# Nanobody against an IS200-like transposase domain: design log

The target is a Transposase IS200-like domain-containing protein from Gammaproteobacteria. Residues are numbered sequentially along each chain.

Target sequence: MVRYRRDYSPGASYFFTLILLDRQSNYLTKYINHLSNAFRTVRAKANFTTHAIVVLPDHIHCIWQLPFDDSEYSKRIRLIKTYFTQSLLKLNIPLKKNNRGNVNLWQNRFWEHRIRDDGDLQTHVDYIHYNPVKHGYVKSPIEWPYSTIHRFIKNGVIDDTWGASN

Starting nanobody, the first reference: QVQLVESGGGLVQAGDSLRLSCAASGRTFRISEMGWFRQAPGKERERVASIFWLNGSTDYADSVKGRFTISRDNAKRTLYLQMNTLKPEDTAVYYCAAKTATSQLYWGQGTQVTVSS

Co-folded model of the target and the binder:
């Protein structure tokens, strides 16, 4: 009988929040195609799957799962931030610079939470999908286009009235 | 709660091909990633290939890139490993693994692959 060892350590699932420095900006949604390209480029180099995501004008909430034997989420986040920022610079978007002359688009820190169990996963998925309503952008989660809720509805996981005000 | 059953192992000659199958049953809707691992006598178990179930995205160990192909049948909840151009160093017990989004990990019992020179 083969004995399991933790040195096979499967990649965990993590909840992340990435935030722009200018909380009044809309760069993430305005340039959603460039953001999508940044995600795709990083995934091609350092694979991961996205269980749920919502993109708001100034911040992102997502749940990733990393491959077996991989825990390097910080590298992936750094690359996504870098590629998206470079895309905006190539568009000649006037981005603020810090005191050292470096482009300062993102908050330096990101928030991270390792998903511990099914209840924790469900709580964070619900938070992600409801977030646009919480922030007052829409009255029902299905109204927000930059969300995995549409995939969850298409796949029959939830119905299209989930989170609607009644 | 998930059961994994491998099949398709056997004895082959160097240069031959072999296809492994892993049928998943039970509460399979929770599976987010599956993979093939192998363990040769006296060695640690190593990842051969893996696939994220949702989007079909794959990863391979360097030693098998270009020779092995992982694939899936979503409807049957079945994982495959096509092994081409087999070498004696591919000789091992091959294990199917499945992982949930909350990192619950399930293993099959393994299937022997023996490649003679």
């Amino acid at each position: 009988m083969v004995r399991y060892r933790r040195d096979y350590s499967p990649g965990a699932s993590y909840f992340f929040t990435l935030i722009l420095l200018d909380r009044q900006s809309n760069y993430l949604t305005k340039y959603i195609n460039h953001l999508s390209n940044a995600f795709r480029t990083v995934r091609a180099k350092a694979n991961f799957t996205t269980h749920a995501i919502v993109v708001l004008p100034d911040h992102i909430h997502c749940i990733w799962q990393l491959p077996f034997d991989d825990s390097e989420y910080s590298k992936r986040i750094r690359l996504i931030k870098t590629y998206f920022t470079q895309s905006l610079l190539k568009l000649n978007i006037p981005l603020k610079k810090n005191n050292r002359g470096n482009v300062n688009l993102w908050q330096n820190r990101f928030w991270e939470h390792r998903i511990r169990d099914d209840g924790d996963l469900q709580t964070h998925v619900d938070y992600i999908h409801y977030n646009p309503v919480k922030h007052g952008y829409v009255k029902s989660p299905i109204e927000w286009p930059y969300s995995t809720i549409h995939r969850f509805i298409k796949n029959g996981v939830i119905d299209d009235t989930w989170g609607a005000s009644n | 709660q998930v059961q994994l059953v491998e099949s398709g192992g056997g004895l082959v000659q160097a240069g031959d091909s072999l296809r492994l199958s892993c049928a998943a049953s039970g509460r399979t809707f929770r599976i987010s990633e599956m993979g093939w691992f192998r363990q040769a006598p006296g060695k640690e178990r190593e990842r051969v290939a893996s696939i994220f179930w949702l989007n079909g995205s794959t990863d391979y160990a360097d030693s098998v890139k270009g020779r092995f192909t992982i694939s899936r049948d979503n409807a049957k909840r079945t994982l495959y490993l096509q092994m081409n151009t087999l070498k004696p160093e591919d000789t091992a017990v091959y294990y199917c693994a499945a992982k949930t989004a909350t990192s619950q990990l399930y293993w099959g019992q393994g299937t022997q692959v023996t490649v003679s020179s």

Every structure and every outcome below comes from computed prediction; nothing here was measured at the bench.

1. The first candidate carried two CDR1 edits, S to T at position 32 and E to Y at position 33. In the reference, S32 hydrogen-bonded to target Q65, while E33 lay against target P67 and F68 and hydrogen-bonded to the backbone of F68. The pair scored far below the reference, which stayed in place. The model gave no reliable placement for either new residue. Both side chains are bulkier than the ones they replaced, which may have crowded this patch, but the two effects cannot be separated.

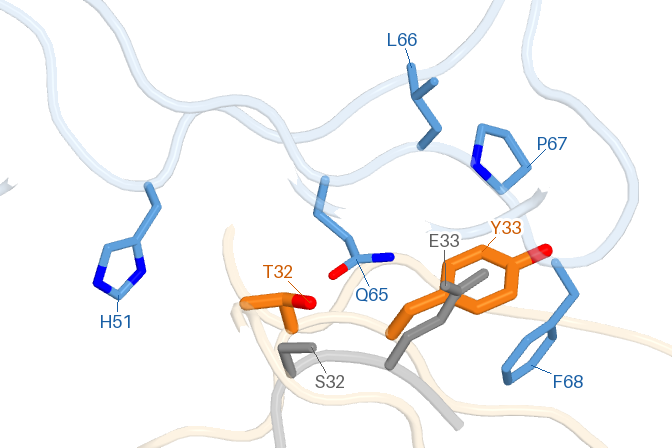
S32T and E33Y near target H51, Q65, L66, P67 and F68, with the old side chains in gray, the new ones in orange and the target in blue. In every panel, a dashed line is a polar contact in that particular model; the text goes by what most predictions agree on, which may be fewer bonds.

2. Next came a single CDR3 edit, K to V at position 99. K99 hydrogen-bonded to the backbone of target G11 and rested on target F68. The candidate ranked lower than the reference, a plain loss, and was not carried forward. V99 still touched F68 and added P10, and L105 also reached P10, but L54 lost its contact with target R151. Valine cannot form the lysine's side-chain hydrogen bond, which probably cost more than the extra nonpolar contact returned.

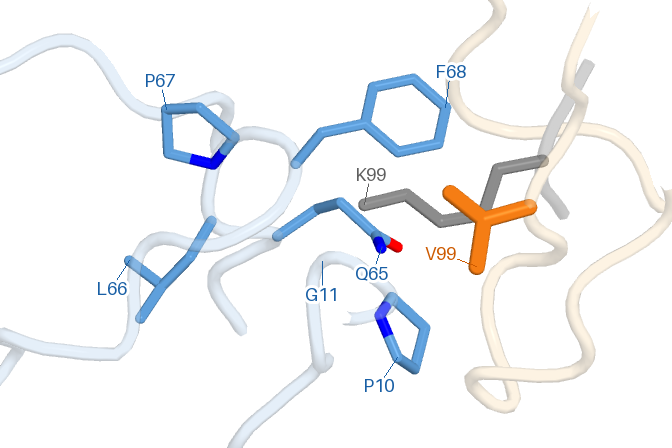
K99V near target P10, G11, Q65, L66, P67 and F68.

3. This candidate combined S to D at position 32 in CDR1 with T to G at position 58 in CDR2. S32 held its hydrogen bond to target Q65; T58 had only a marginal contact with target N47. The pair is expected to reduce affinity sharply, and the reference was kept. Neither new residue could be placed with confidence. Aspartate brings a negative charge where a small neutral side chain had sat, a possible cause, though T58G may have contributed.

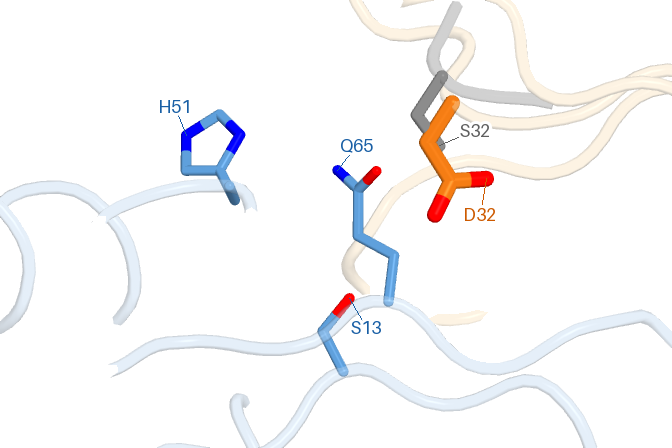
S32D near target S13, H51 and Q65.

4. One CDR3 edit was made here, S to M at position 103. S103 sat at the edge of target G11, A12 and S13, with only slight contact. The candidate scored far below the reference, which did not change. No trustworthy contacts were predicted for M103. Methionine is much larger than serine, so crowding against this stretch of the target is a plausible explanation.

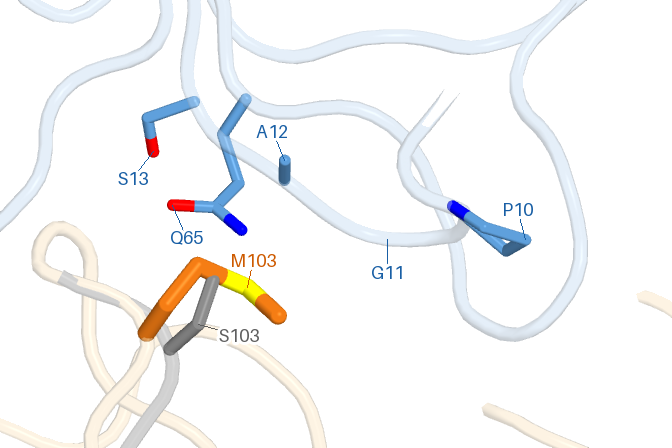
S103M near target P10, G11, A12, S13 and Q65.

5. Two loops were edited together: R to K at position 30 in CDR1 and T to I at position 100 in CDR3. R30 formed a salt bridge with target D118, and the backbone of T100 hydrogen-bonded to target Q65. The candidate ranked much lower, so neither edit was kept. The interface was not predicted reliably at either position. Lysine keeps the positive charge that D118 calls for, so the switch to a greasy isoleucine is the likelier problem, though this pair alone cannot show it.

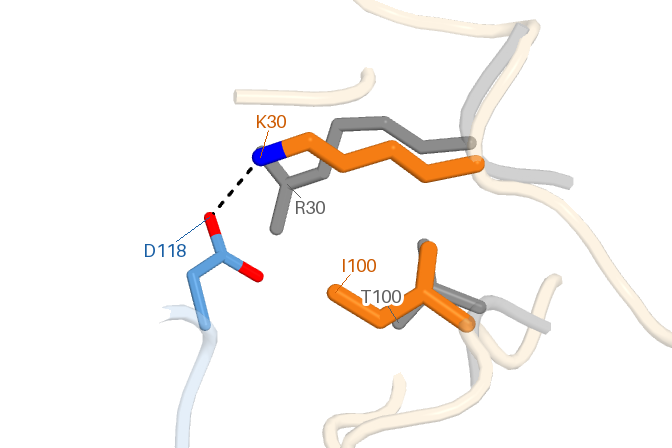
R30K and T100I, with target D118 drawn.

6. Here N to T at position 55 in CDR2 was paired with K to Y at position 99 in CDR3. N55 lightly touched target R43, F48 and T49; K99 had its hydrogen bond to the G11 backbone and its contact with F68. A large drop in affinity is expected, and the reference stood. Neither replacement settled into a dependable position. Tyrosine lacks lysine's positive charge and is bulkier, which may have hurt, but the share owed to N55T is unknown.

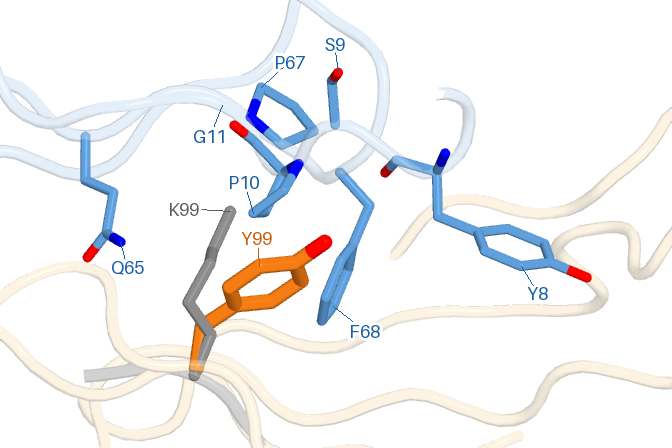
K99Y, laid onto the earlier design's pose, near target Y8, S9, P10, G11, Q65, P67 and F68.

7. The single edit was L to R at position 105, late in CDR3. L105 made only a faint contact with target F68. The candidate scored far below the reference and was dropped. R105 had no reliable modelled contacts. Arginine puts a charge where a nonpolar side chain had been, but so slight a contact does not by itself account for so large a loss.

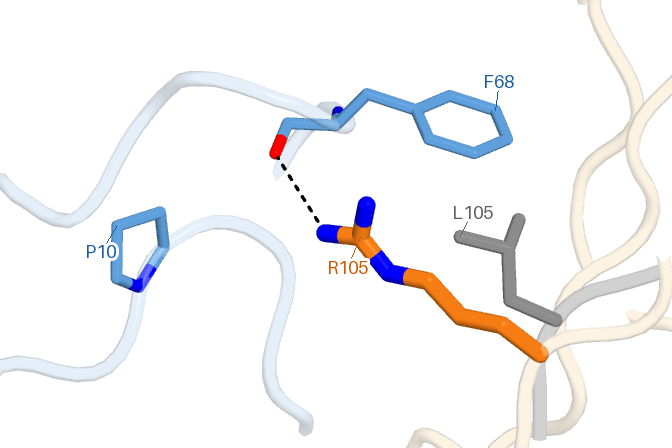
L105R near target P10 and F68.

8. This was another single edit, F to L at position 52 in CDR2. F52 had the broadest contact of any binder residue, lying against target N47, F48, T49, Q65, L66 and P67. The candidate ranked far lower, and F52 was retained. L52 was not placed with any confidence. Leucine is still nonpolar, but it is smaller and has no aromatic ring, so it probably fills this broad site less well.

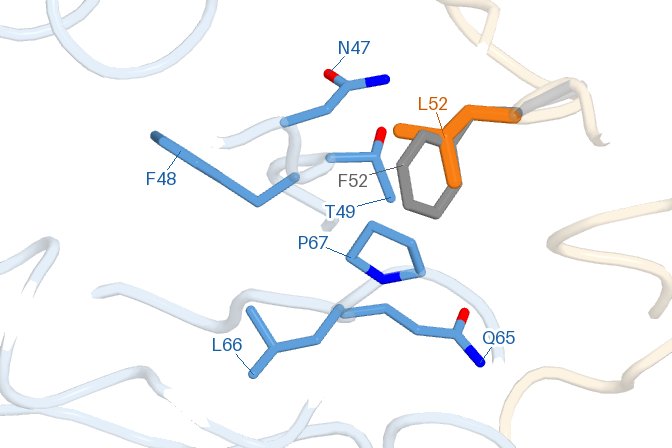
F52L, laid onto the earlier design's pose, near target N47, F48, T49, Q65, L66 and P67.

9. Two CDR2 edits followed, F to G at position 52 and D to Y at position 59. F52 covered the same six target residues, and D59 both touched and hydrogen-bonded to target N47. The result was a large predicted loss, with the reference unchanged. No dependable contacts remained at either position. Glycine removes the whole aromatic side chain, a likely contributor, although D59Y was never tested apart from it.

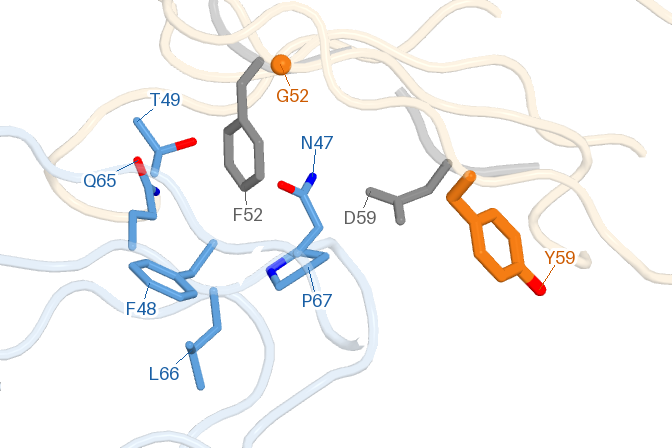
F52G and D59Y near target N47, F48, T49, Q65, L66 and P67.

10. In CDR3, T to I at position 100 was joined by T to I at position 102. The T100 backbone hydrogen-bonded to target Q65, while T102 touched target D117, D118 and L121 and hydrogen-bonded to D118. The candidate scored far below the reference, so both threonines stayed. The new isoleucines had no reliable predicted positions. Each is bulkier and cannot replace a threonine hydroxyl, but the pair does not show which one mattered.

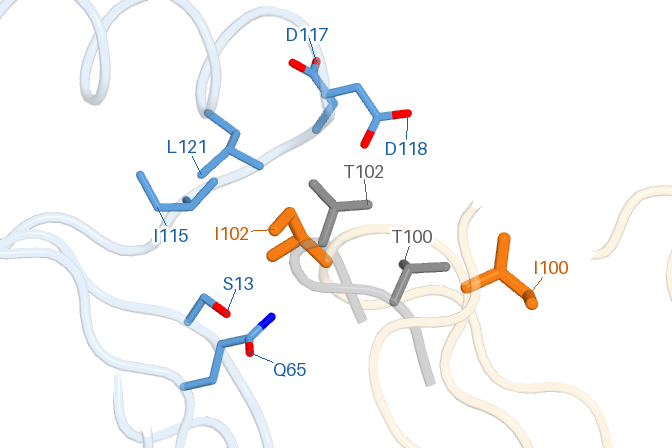
T100I and T102I near target S13, Q65, I115, D117, D118 and L121.

11. Position 105 was edited again, this time L to V. L105 still had just its faint contact with target F68. The candidate is expected to bind much more weakly than the reference, which held. V105 could not be placed reliably. Valine is nonpolar but smaller, so some lost bulk may matter; the contacts do not explain the size of the drop.

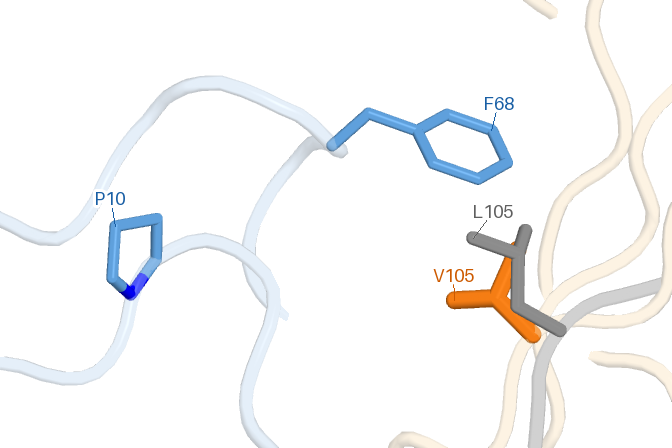
L105V near target P10 and F68.

12. This candidate paired E to I at position 33 in CDR1 with T to V at position 102 in CDR3. E33 touched target P67 and F68 and hydrogen-bonded to the F68 backbone; T102 touched D117, D118 and L121 and hydrogen-bonded to D118. It scored above the reference and replaced it, so both edits were carried forward. I33 kept P67 and F68, and V102 kept D117 and L121, while the unedited R47 gained a salt bridge with target D69 and K99 a hydrogen bond to the P10 backbone. Nonpolar side chains probably suit the nonpolar P67, F68 and L121, but the credit cannot be divided.

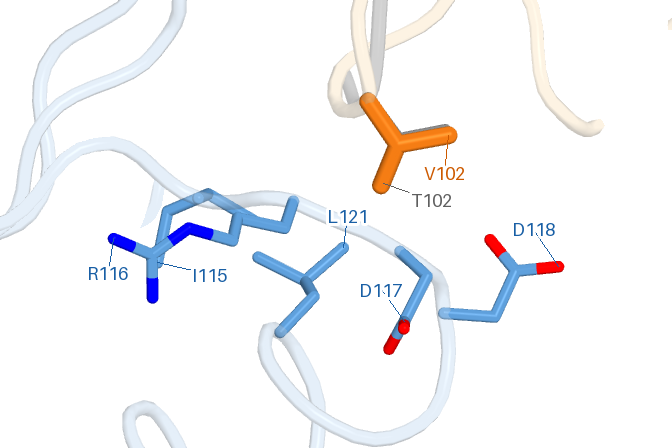
T102V near target I115, R116, D117, D118 and L121.

13. On that new reference, S to G was made at position 57 in CDR2. S57 hydrogen-bonded to target N47. The candidate ranked higher, and G57 was carried forward. The bond to N47 was now made by the backbone of G57, and N55 gained a hydrogen bond to the backbone of target F48. Glycine's small size may let the loop settle closer to the target.

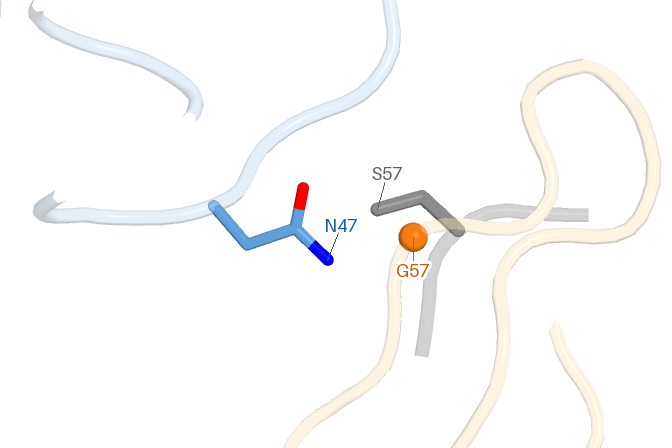
S57G near target N47.

14. The next pair was R to K at position 30 in CDR1 and W to I at position 53 in CDR2. R30 held its salt bridge with target D118; W53 had no steady target contact. The candidate is expected to enhance affinity and became the reference with both edits. K30 preserved the salt bridge, as its positive charge would suggest, and I53 also lacked a steady contact. The contacts therefore do not explain the gain.

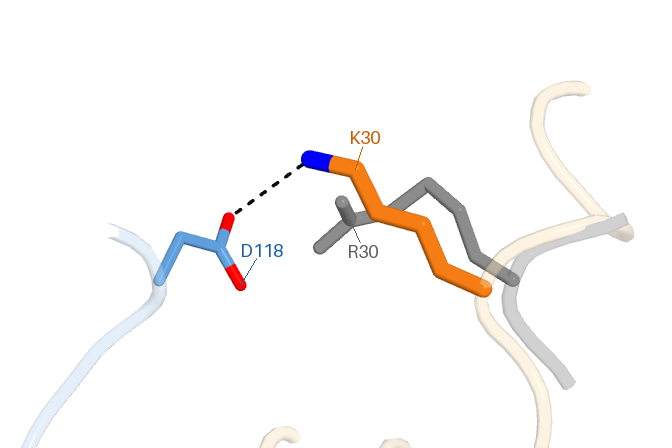
R30K near target D118.

15. The last candidate joined S to N at position 32 in CDR1 with K to I at position 99 in CDR3. S32 hydrogen-bonded to target Q65, and K99 rested on target F68. It scored far below the reference, which was kept. N32 retained the bond to Q65, and I99 touched P10, G11 and F68, but I33 exchanged P67 for Q65, G57 lost its bond to N47, and A97 lost F68. Losing lysine's charge may have mattered, though the pair leaves this open.

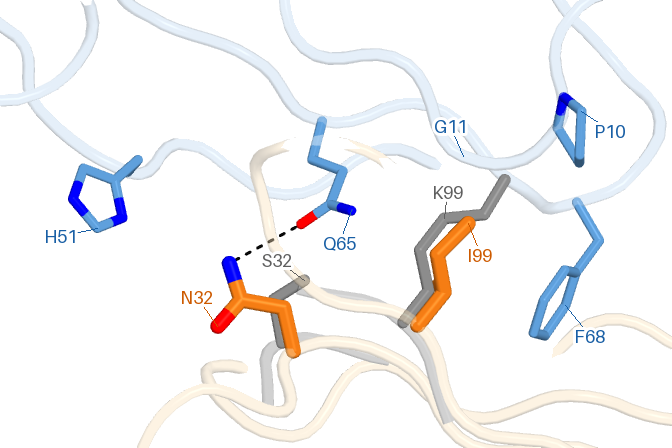
S32N and K99I near target P10, G11, H51, Q65 and F68.

The best design overall was candidate 14, which carries R30K, E33I, W53I, S57G and T102V and is predicted to rank far above the starting nanobody.

Final nanobody sequence: QVQLVESGGGLVQAGDSLRLSCAASGRTFKISIMGWFRQAPGKERERVASIFILNGGTDYADSVKGRFTISRDNAKRTLYLQMNTLKPEDTAVYYCAAKTAVSQLYWGQGTQVTVSS

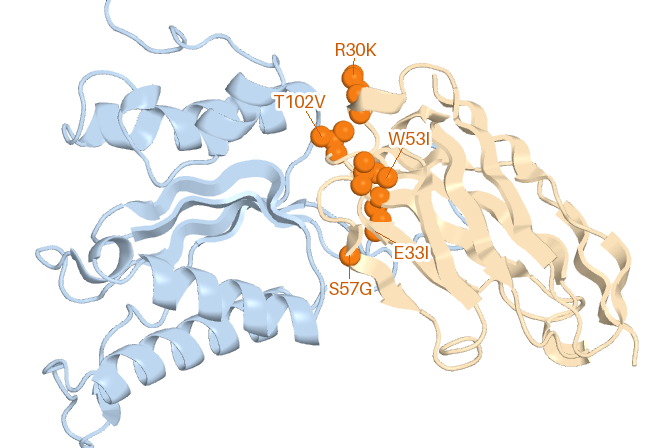
The whole final complex, with the target in pale blue, the binder in pale orange and the side chains that differ from the start as orange spheres.

## What this target wants from a binder

The predictions favor a large aromatic side chain at position 52, set against target N47, F48, T49, Q65, L66 and P67; leucine alone was a poor substitute. Position 30 wants a positive charge for D118, and either arginine or lysine supplies it. Isoleucine at 33, facing P67 and F68, and valine at 102, beside D117 and L121, worked as a pair.

Lysine is the safest choice at 99: valine alone did worse, and tyrosine and isoleucine failed in pairs. Serine is likewise safest at 32, by Q65, though its replacements were tested only in company. Glycine at 57 suits N47, and leucine should stay at 105 even though its contacts do not say why.

Avoid bulk at 103, near G11, A12 and S13. Be wary of isoleucine at 100, which appeared in two poor pairs; its partner in one, R30K, was later accepted alongside W53I. More contacts did not guarantee a better prediction, as both nonpolar replacements of K99 that could be modelled showed.